# Side-chain swaps in a minibinder against a bacterial HEPN domain-containing protein

The site on this bacterial HEPN domain-containing protein poses a problem of mixed chemistry. Its helices and loops place acidic and basic side chains among tyrosines, histidines and aliphatic groups, so a binder must cover nonpolar surface while leaving charged groups with partners or access to water. All structures and binding outcomes in this ranked series of variants are computed, and none has been tested experimentally.

Target sequence: MKLSEEERNLVVVHRLQKAKDTLREAKGNIDLGYWHTAANRLYYACYYATSALLIKYEHSPQTHSGVIGLFGEHFVSKGIVSKEAGKLYRKLFELRQTGDYNDWINIEAADIQPLVIPAEEYICLLEKLILTKPIPTSPIP

Starting binder, 63 residues: GLKERIAALKAEHNALAEELGMPQEEADQIIKEIQEYFAGEDALKMIISELEDVIIVLKYRAQ

The predicted pose of the binder on its target:
Amino acid sequence: MKLSEEERNLVVVHRLQKAKDTLREAKGNIDLGYWHTAANRLYYACYYATSALLIKYEHSPQTHSGVIGLFGEHFVSKGIVSKEAGKLYRKLFELRQTGDYNDWINIEAADIQPLVIPAEEYICLLEKLILTKPIPTSPIP
Amino acid sequence: GLKERIAALKAEHNALAEELGMPQEEADQIIKEIQEYFAGEDALKMIISELEDVIIVLKYRAQ
């Protein structure tokens, strides 16, 4: 479906809000000691923010690995965001994979709590990039 | 679960498409393309996100 610029911005703003709401859910699960769920929500909070950025620049990844690849190619490798931001996103993805698919591996407070402030800063950074920097929608060969 | 959420979003999409006067074939094609586009073990979550995006756009167009 083709979107106007205004329609794309509505989708982007919605996904940013979903990122913030999901971060709140992650913090709530941390308060309750639900570490596997917290890992899931923390990853998805960052995923919604990252996907909002990709949508703003008209990228359409088919998989979560595609999100990692496009974010790396268009933002991390270009120096728009730090390599540490790229590493954080991949770490959250890996931790969420452990929590969702490896019931025999225990996720604990020490695995999650060090990632909360970095994830919050990551979402804040991406929100600022989305709302304050008009970047061209397509490169010309 | 996720399949039930997808069914609810498809029903909402179809209602909005009808309100907008979208031909049924076009409305069905949008859903088909979204469901076929995503692959891998997390496809259902990505499908849900794309259906939510479409619904936001259709609501905006209907106002």
């Amino acid at each position: 479906m083709k979107l106007s610029e205004e329609e794309r911005n509505l989708v982007v703003v919605h996904r940013l809000q979903k990122a913030k709401d999901t971060l709140r859910e992650a913090k709530g699960n941390i308060d309750l000691g639900y570490w596997h769920t917290a890992a899931n929500r923390l990853y998805y909070a960052c995923y919604y923010a990252t996907s909002a950025l990709l949508i703003k620049y008209e990228h359409s990844p088919q998989t979560h690995s595609g999100v990692i690849g496009l974010f790396g190619e268009h933002f991390v490798s270009k120096g728009i965001v730090s390599k540490e931001a790229g590493k954080l996103y991949r770490k959250l993805f890996e931790l969420r994979q452990t929590g969702d698919y490896n019931d025999w591996i225990n996720i604990e407070a020490a695995d999650i709590q060090p990632l909360v402030i970095p994830a919050e800063e990551y979402i804040c950074l991406l929100e600022k990039l989305i709302l304050t920097k008009p970047i061209p929608t397509s490169p010309i060969p | 679960g996720l399949k039930e959420r997808i069914a609810a979003l498809k029903a909402e999409h179809n209602a909005l498409a009808e309100e907008l006067g979208m031909p049924q074939e076009e409305a069905d094609q949008i859903i088909k393309e979204i469901q076929e586009y995503f692959a891998g073990e997390d496809a259902l979550k990505m499908i849900i996100s794309e259906l939510e995006d479409v619904i936001i756009v259709l609501k905006y167009r209907a106002q």

In the starting model, binder helix 3 supplies most of the interface, with further contacts from helix 2 and the loop between them. Each mutant is made from the working design, the best-ranked sequence up to that point, and is compared with it.

## E41->W

Following E41->W, the binder is predicted to hold the target less tightly. Binder E41 sits in the loop and rests against target Y101. Tryptophan could in principle stack on that ring, but the mutant has no reliable modeled placement. The bulky indole may suit this loop poorly, and E41 stays.

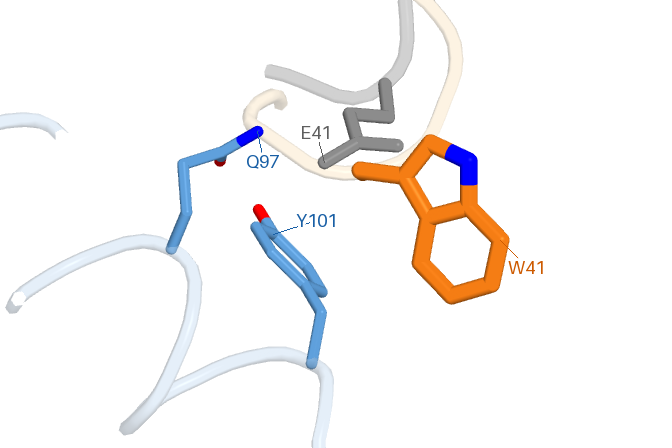
E41->W near target Q97 and Y101, with the old side chain gray, the new one orange and target residues blue. Throughout, dashed lines are the polar contacts of just the one model drawn; a bond that most other predictions lack is treated as absent in the text.

## K45->R

The K45->R mutant shows diminished predicted binding and is set aside. Binder K45, in helix 3, lies against target Y44 and close to the like charge of target R41. Arginine keeps that positive charge on a larger group, which plausibly leaves the repulsion unresolved, although the mutant's pose is too uncertain to show this.

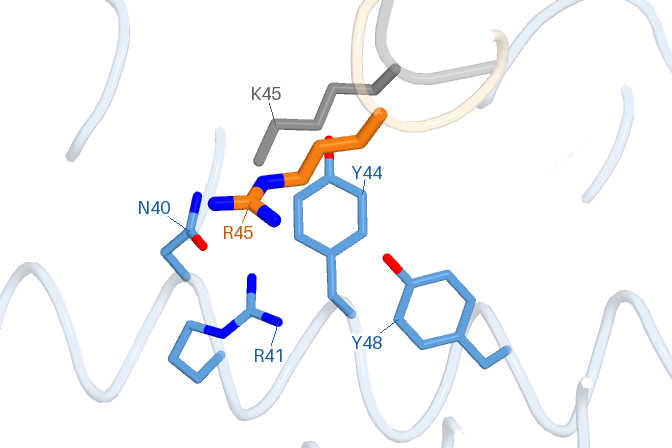
K45->R with target N40, R41, Y44 and Y48.

## D42->Q + V57->F

Relative to the working design, D42->Q + V57->F makes the predicted interaction weaker. Binder loop residue D42 forms a salt bridge with target R96 and a hydrogen bond to target Y101, while V57 in helix 3 nestles against target M1, L3 and E7. One swap removes a charge and the other adds bulk. Either could be responsible, as no dependable pose emerges, and neither is kept.

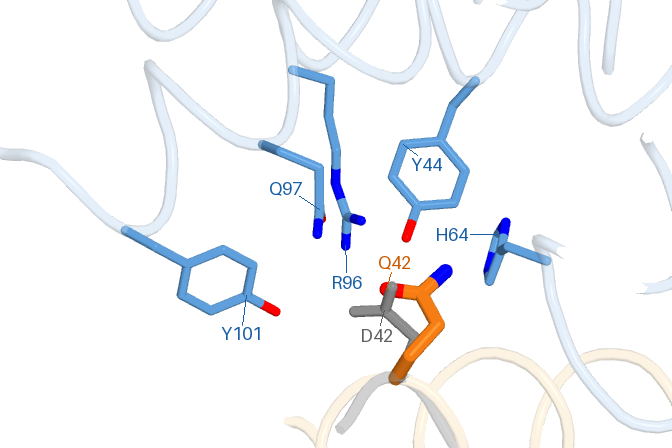
D42->Q overlaid on the earlier pose, with target Y44, H64, R96 and Y101.

## Y37->N

Y37->N registers as roughly neutral for predicted affinity. Binder Y37, in helix 2, lies along target S60 and Q62, hydrogen bonding to the S60 backbone and, through its own backbone, to Q62. The asparagine mutant cannot be placed with confidence, so the contacts do not explain why losing the ring matters so little. The working design retains Y37.

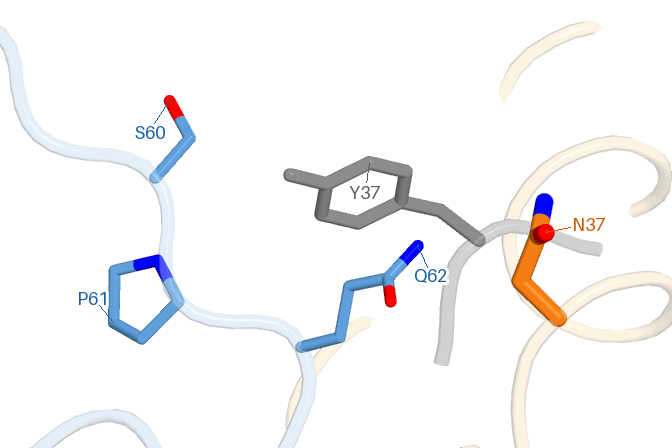
Y37->N overlaid on the earlier pose, with target S60, P61 and Q62.

## I56->V

Given I56->V, the mutant is expected to surpass the working design in binding by a wide margin. Binder I56, in helix 3, touches target H14, whereas valine touches both H14 and L10 despite being one carbon smaller. The shorter side chain may let the helix settle more closely against the target. V56 enters the working design.

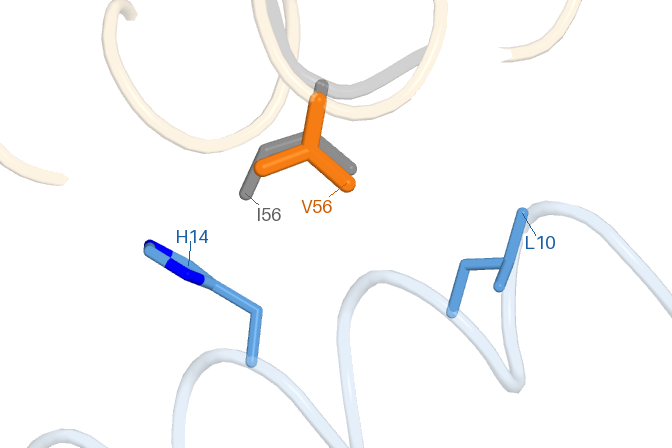
I56->V with target L10 and H14.

## A39->S

The A39->S mutant is predicted to bind far more loosely. In the working design, the backbone of binder loop residue A39 hydrogen bonds to the backbone of target Q62. Serine has the same backbone groups, but its hydroxyl could favor a different loop shape. No reliable pose is available to check this inference, and A39 stays.

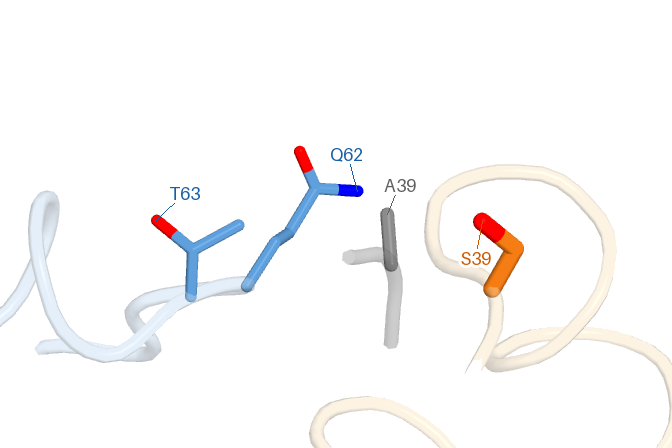
A39->S overlaid on the earlier pose, with target Q62 and T63.

## I30->L + V57->K

Following I30->L + V57->K, modeled binding is much less tight. Binder I30 in helix 2 and V57 in helix 3 both meet target M1. Leucine changes the branching at one position, while lysine brings a charge toward nonpolar target M1 and L3, albeit with acidic E7 nearby. The mutant's placement is uncertain, the two effects cannot be separated, and both swaps are dropped.

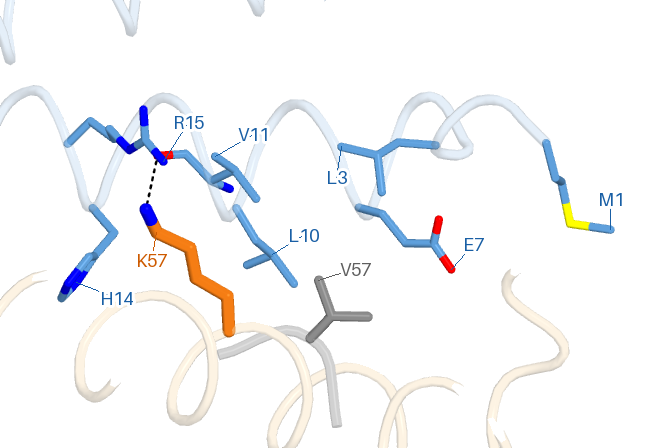
V57->K with target M1, L3, E7 and neighboring helix residues.

## F38->T

For the F38->T mutant, predicted binding is sharply diminished. The ring of binder F38 extends from the loop to lie against target Q62. A short, branched threonine probably cannot cover the same surface, though the model does not establish its contacts. The swap is not carried forward.

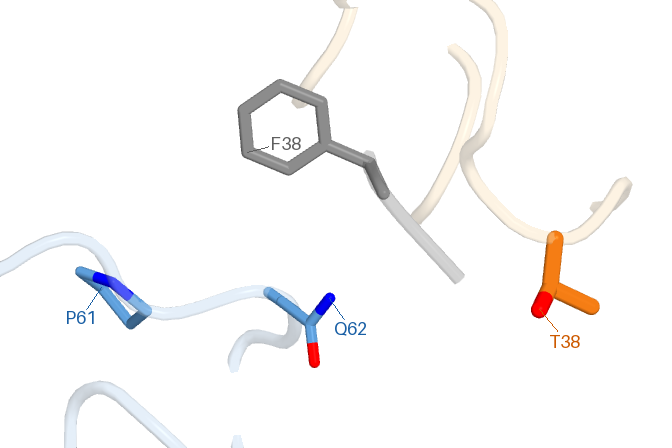
F38->T overlaid on the earlier pose, with target P61 and Q62.

## V57->Y

Compared with the working design, V57->Y makes the computed interaction much weaker. Binder V57 fits among target M1, L3 and E7, whereas the tyrosine mutant finds no convincing pose. This single swap suggests limited room at that spot, a reading consistent with the paired swaps that put phenylalanine or lysine there. Valine stays.

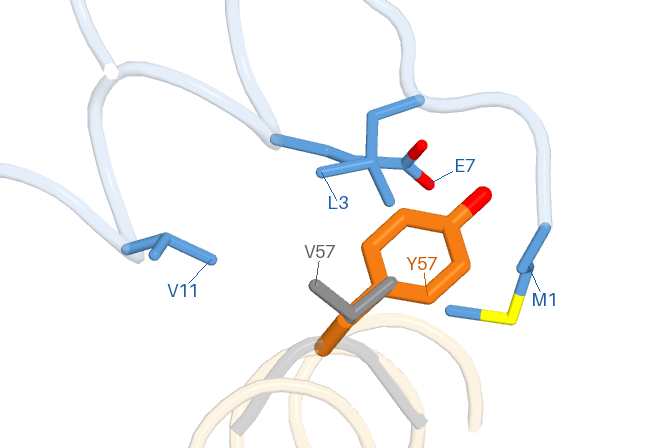
V57->Y overlaid on the earlier pose, with target M1, L3, E7 and V11.

## Y60->E

Y60->E registers as a large predicted loss of affinity and is discarded. Binder Y60, in helix 3, hydrogen bonds to target E6 and lies across E6, E7 and L10. Glutamate removes the aromatic surface and would put a negative charge beside two target acids. Both effects are plausible causes, although the mutant's contacts are unresolved.

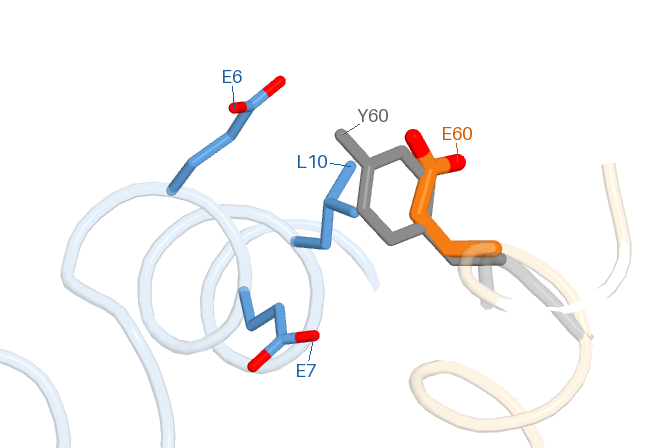
Y60->E with target E6, E7 and L10.

## F38->Y + K45->Q

With F38->Y + K45->Q, the mutant is expected to bind far better than the working design. Binder Y38 preserves the contact with target Q62. Binder Q45 still rests on target Y44, gains a hydrogen bond to target Y48 and no longer presents a positive charge to target R41.

Elsewhere, binder M46 picks up target Y47, while binder E41 leaves target Y101 and binder E50 loses its salt bridge to target R15. Relief of repulsion would fit the earlier K45->R result, but neither swap is tested alone, so the gain belongs to the pair. Both join V56 in the working design.

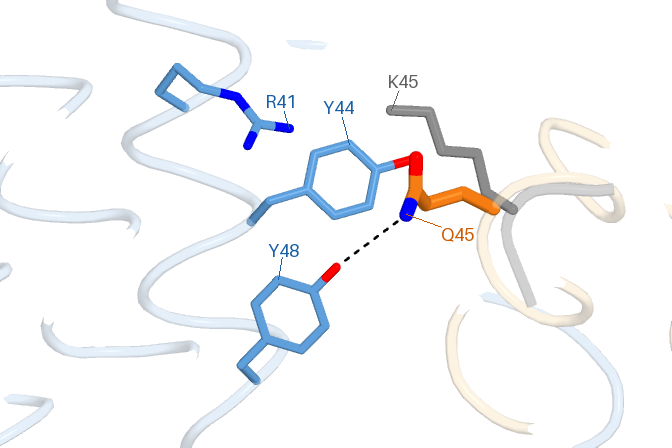
K45->Q with target R41, Y44 and Y48.

## A39->S + E50->P

The prediction for A39->S + E50->P is a much looser complex, and neither swap is kept. Binder S39 loses the backbone hydrogen bond to target Q62 and makes no lasting contact. Binder position 50 only grazes target R15 before and after, but proline lacks an amide hydrogen and may distort helix 3. Binder E52 gains a hydrogen bond to target H14, while binder Q45 loses its bond to target Y48. Because A39->S alone is already costly in an earlier background, proline's share is unclear.

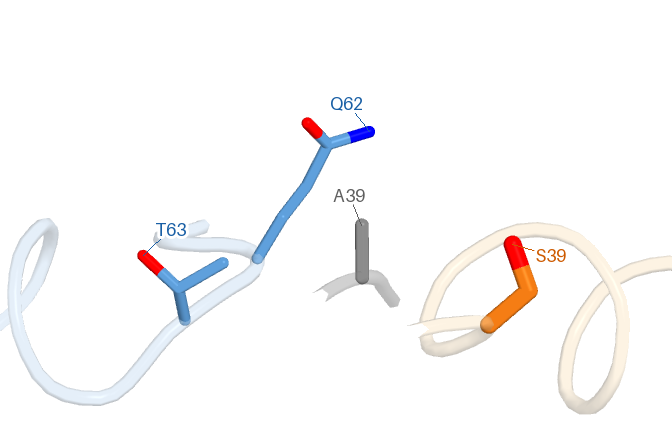
A39->S with target Q62 and T63.

## D42->E + R61->K

Following D42->E + R61->K, the binder is predicted to attach far less tightly. Binder D42 pairs with target R96 and hydrogen bonds to target Y44 and Y101, close to the like charge of target D100. Binder R61, in helix 3, engages both target E7 and the backbone of target K2.

Both swaps conserve charge, which suggests that geometry matters: glutamate reaches farther than aspartate, and lysine lacks arginine's spread of hydrogen bond donors. The mutant has no trustworthy pose, neither swap is isolated, and both are dropped.

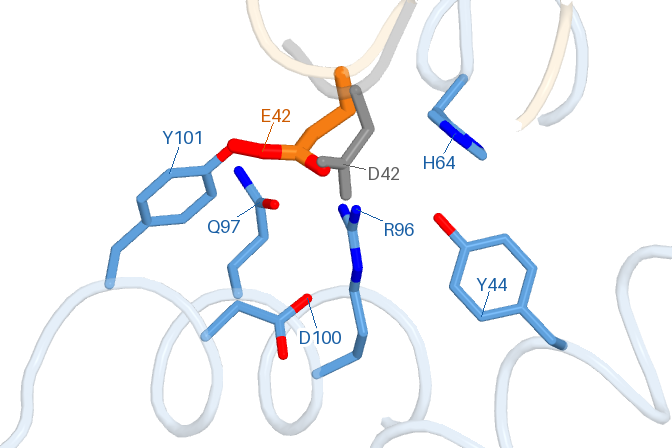
D42->E with target Y44, H64, R96, D100 and Y101.

## V54->S

The V54->S mutant has reduced predicted binding. Binder V54, in helix 3, sits against target M1, which serine scarcely reaches. A small hydroxyl-bearing side chain is probably a poor substitute for valine's methyl groups beside a nonpolar methionine. V54 is retained.

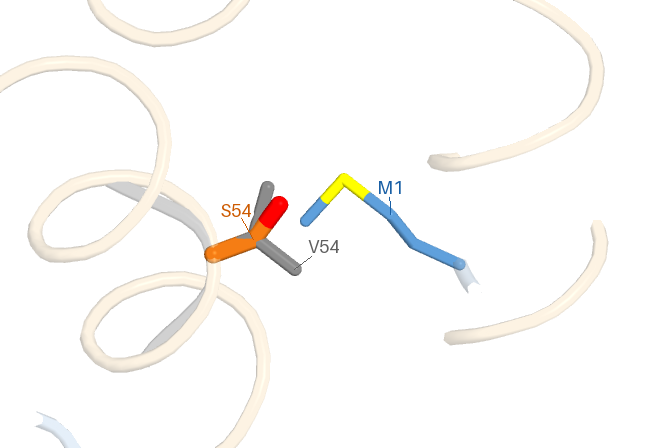
V54->S with target M1.

## M46->S

Relative to the working design, M46->S weakens the modeled interaction. Binder M46 stretches from helix 3 across target Y47, Q62, T63 and H64, and serine trades this packing for a hydrogen bond to H64. Binder D42 also gains a bond to target H64 while losing the one to target Y101. The new polar contacts apparently do not repay the lost surface, so M46 stays.

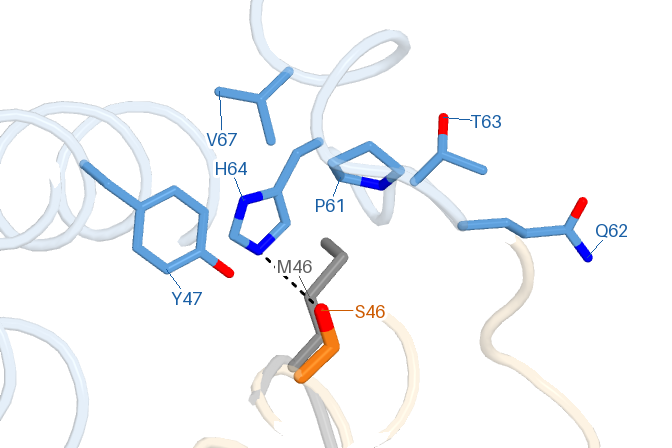
M46->S with target Y47, Q62, T63 and H64.

## S49->D

S49->D registers as a predicted gain in affinity. Binder S49, in helix 3, makes a backbone hydrogen bond to target R15. Aspartate instead forms a salt bridge with target K18, hydrogen bonds to target Y48 and lies against that tyrosine. A carboxylate suits this pairing of a cation and a hydroxyl donor.

These gains appear to outweigh the loss of contacts from binder D42, Q45 and M46 to target Y101, Y48 and Y47, respectively. D49 enters the working design.

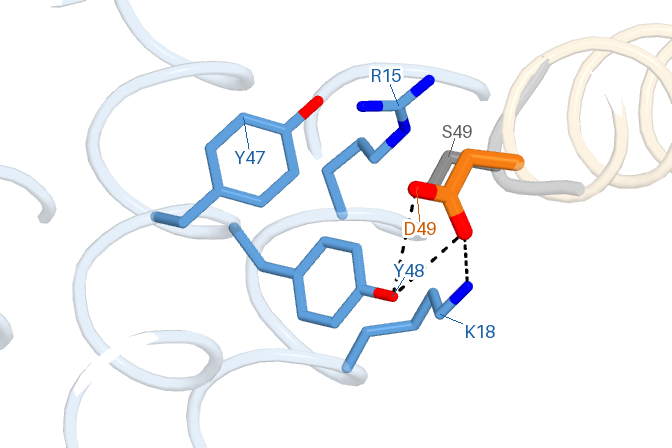
S49->D with target R15, K18, Y47 and Y48.

## Y37->R + M46->N

Given Y37->R + M46->N, the mutant is expected to fall short of the working design in binding. Binder R37 still touches target Q62 but loses the S60 contact and the hydrogen bonds made by Y37. Binder N46 only brushes target Y47, Q62 and H64. Binder Q45 regains its bond to target Y48, while binder A39 loses its backbone bond to target Q62. Reduced packing at position 46 would agree with M46->S, but either swap may contribute, and neither is kept.

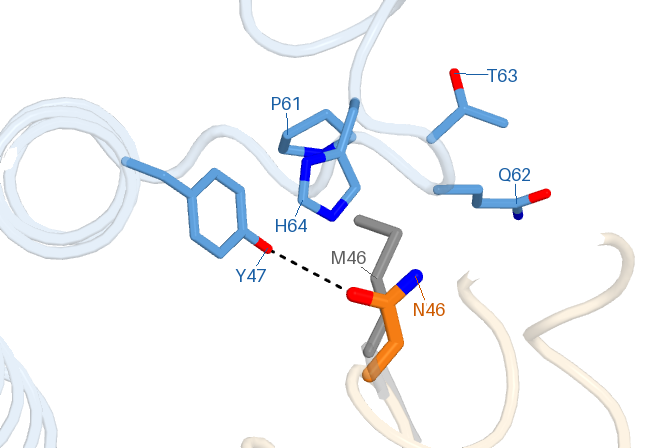
M46->N with target Y47, Q62, T63 and H64.

## F38->Y + K45->Q + S49->D + I56->V

The best design in the series carries these four swaps. It ranks far above the start in predicted binding, and its interface is modeled with confidence.

Final binder: GLKERIAALKAEHNALAEELGMPQEEADQIIKEIQEYYAGEDALQMIIDELEDVIVVLKYRAQ

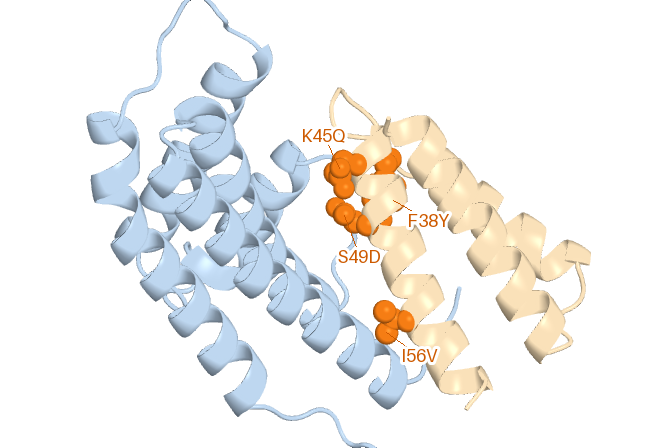
The final complex, with the target pale blue, the binder pale orange and side chains that differ from the start as orange spheres.

## What the predictions favor

The predictions favor compact nonpolar side chains facing the target's N-terminal region. Binder I30, V54 and V57 gather around target M1, and valine is preferred to isoleucine at binder position 56, beside target H14. Larger side chains are favored where they can lie across the surface: methionine at binder position 46 over target Q62 to H64, an aromatic ring at 38 against target Q62, and tyrosine at 60 over target E6, E7 and L10.

The favored charges complement their local surroundings. Binder D42 pairs with target R96, binder D49 and E52 with target K18, binder D53 with target R15, and binder R61 with target E7. Near target R41, the best design has a neutral glutamine at position 45, supported only together with Y38. Alanine is preferred at binder position 39, whose backbone bonds to target Q62, while the need for tyrosine at 37 is less certain.

On the binder, the predictions argue against bulk at 57, tryptophan at 41, arginine at 45, an acid at 60, and small polar replacements at 38, 39, 46 or 54. The paired swaps also suggest caution with proline in helix 3 and with reshaping D42 or R61, even when charge is conserved.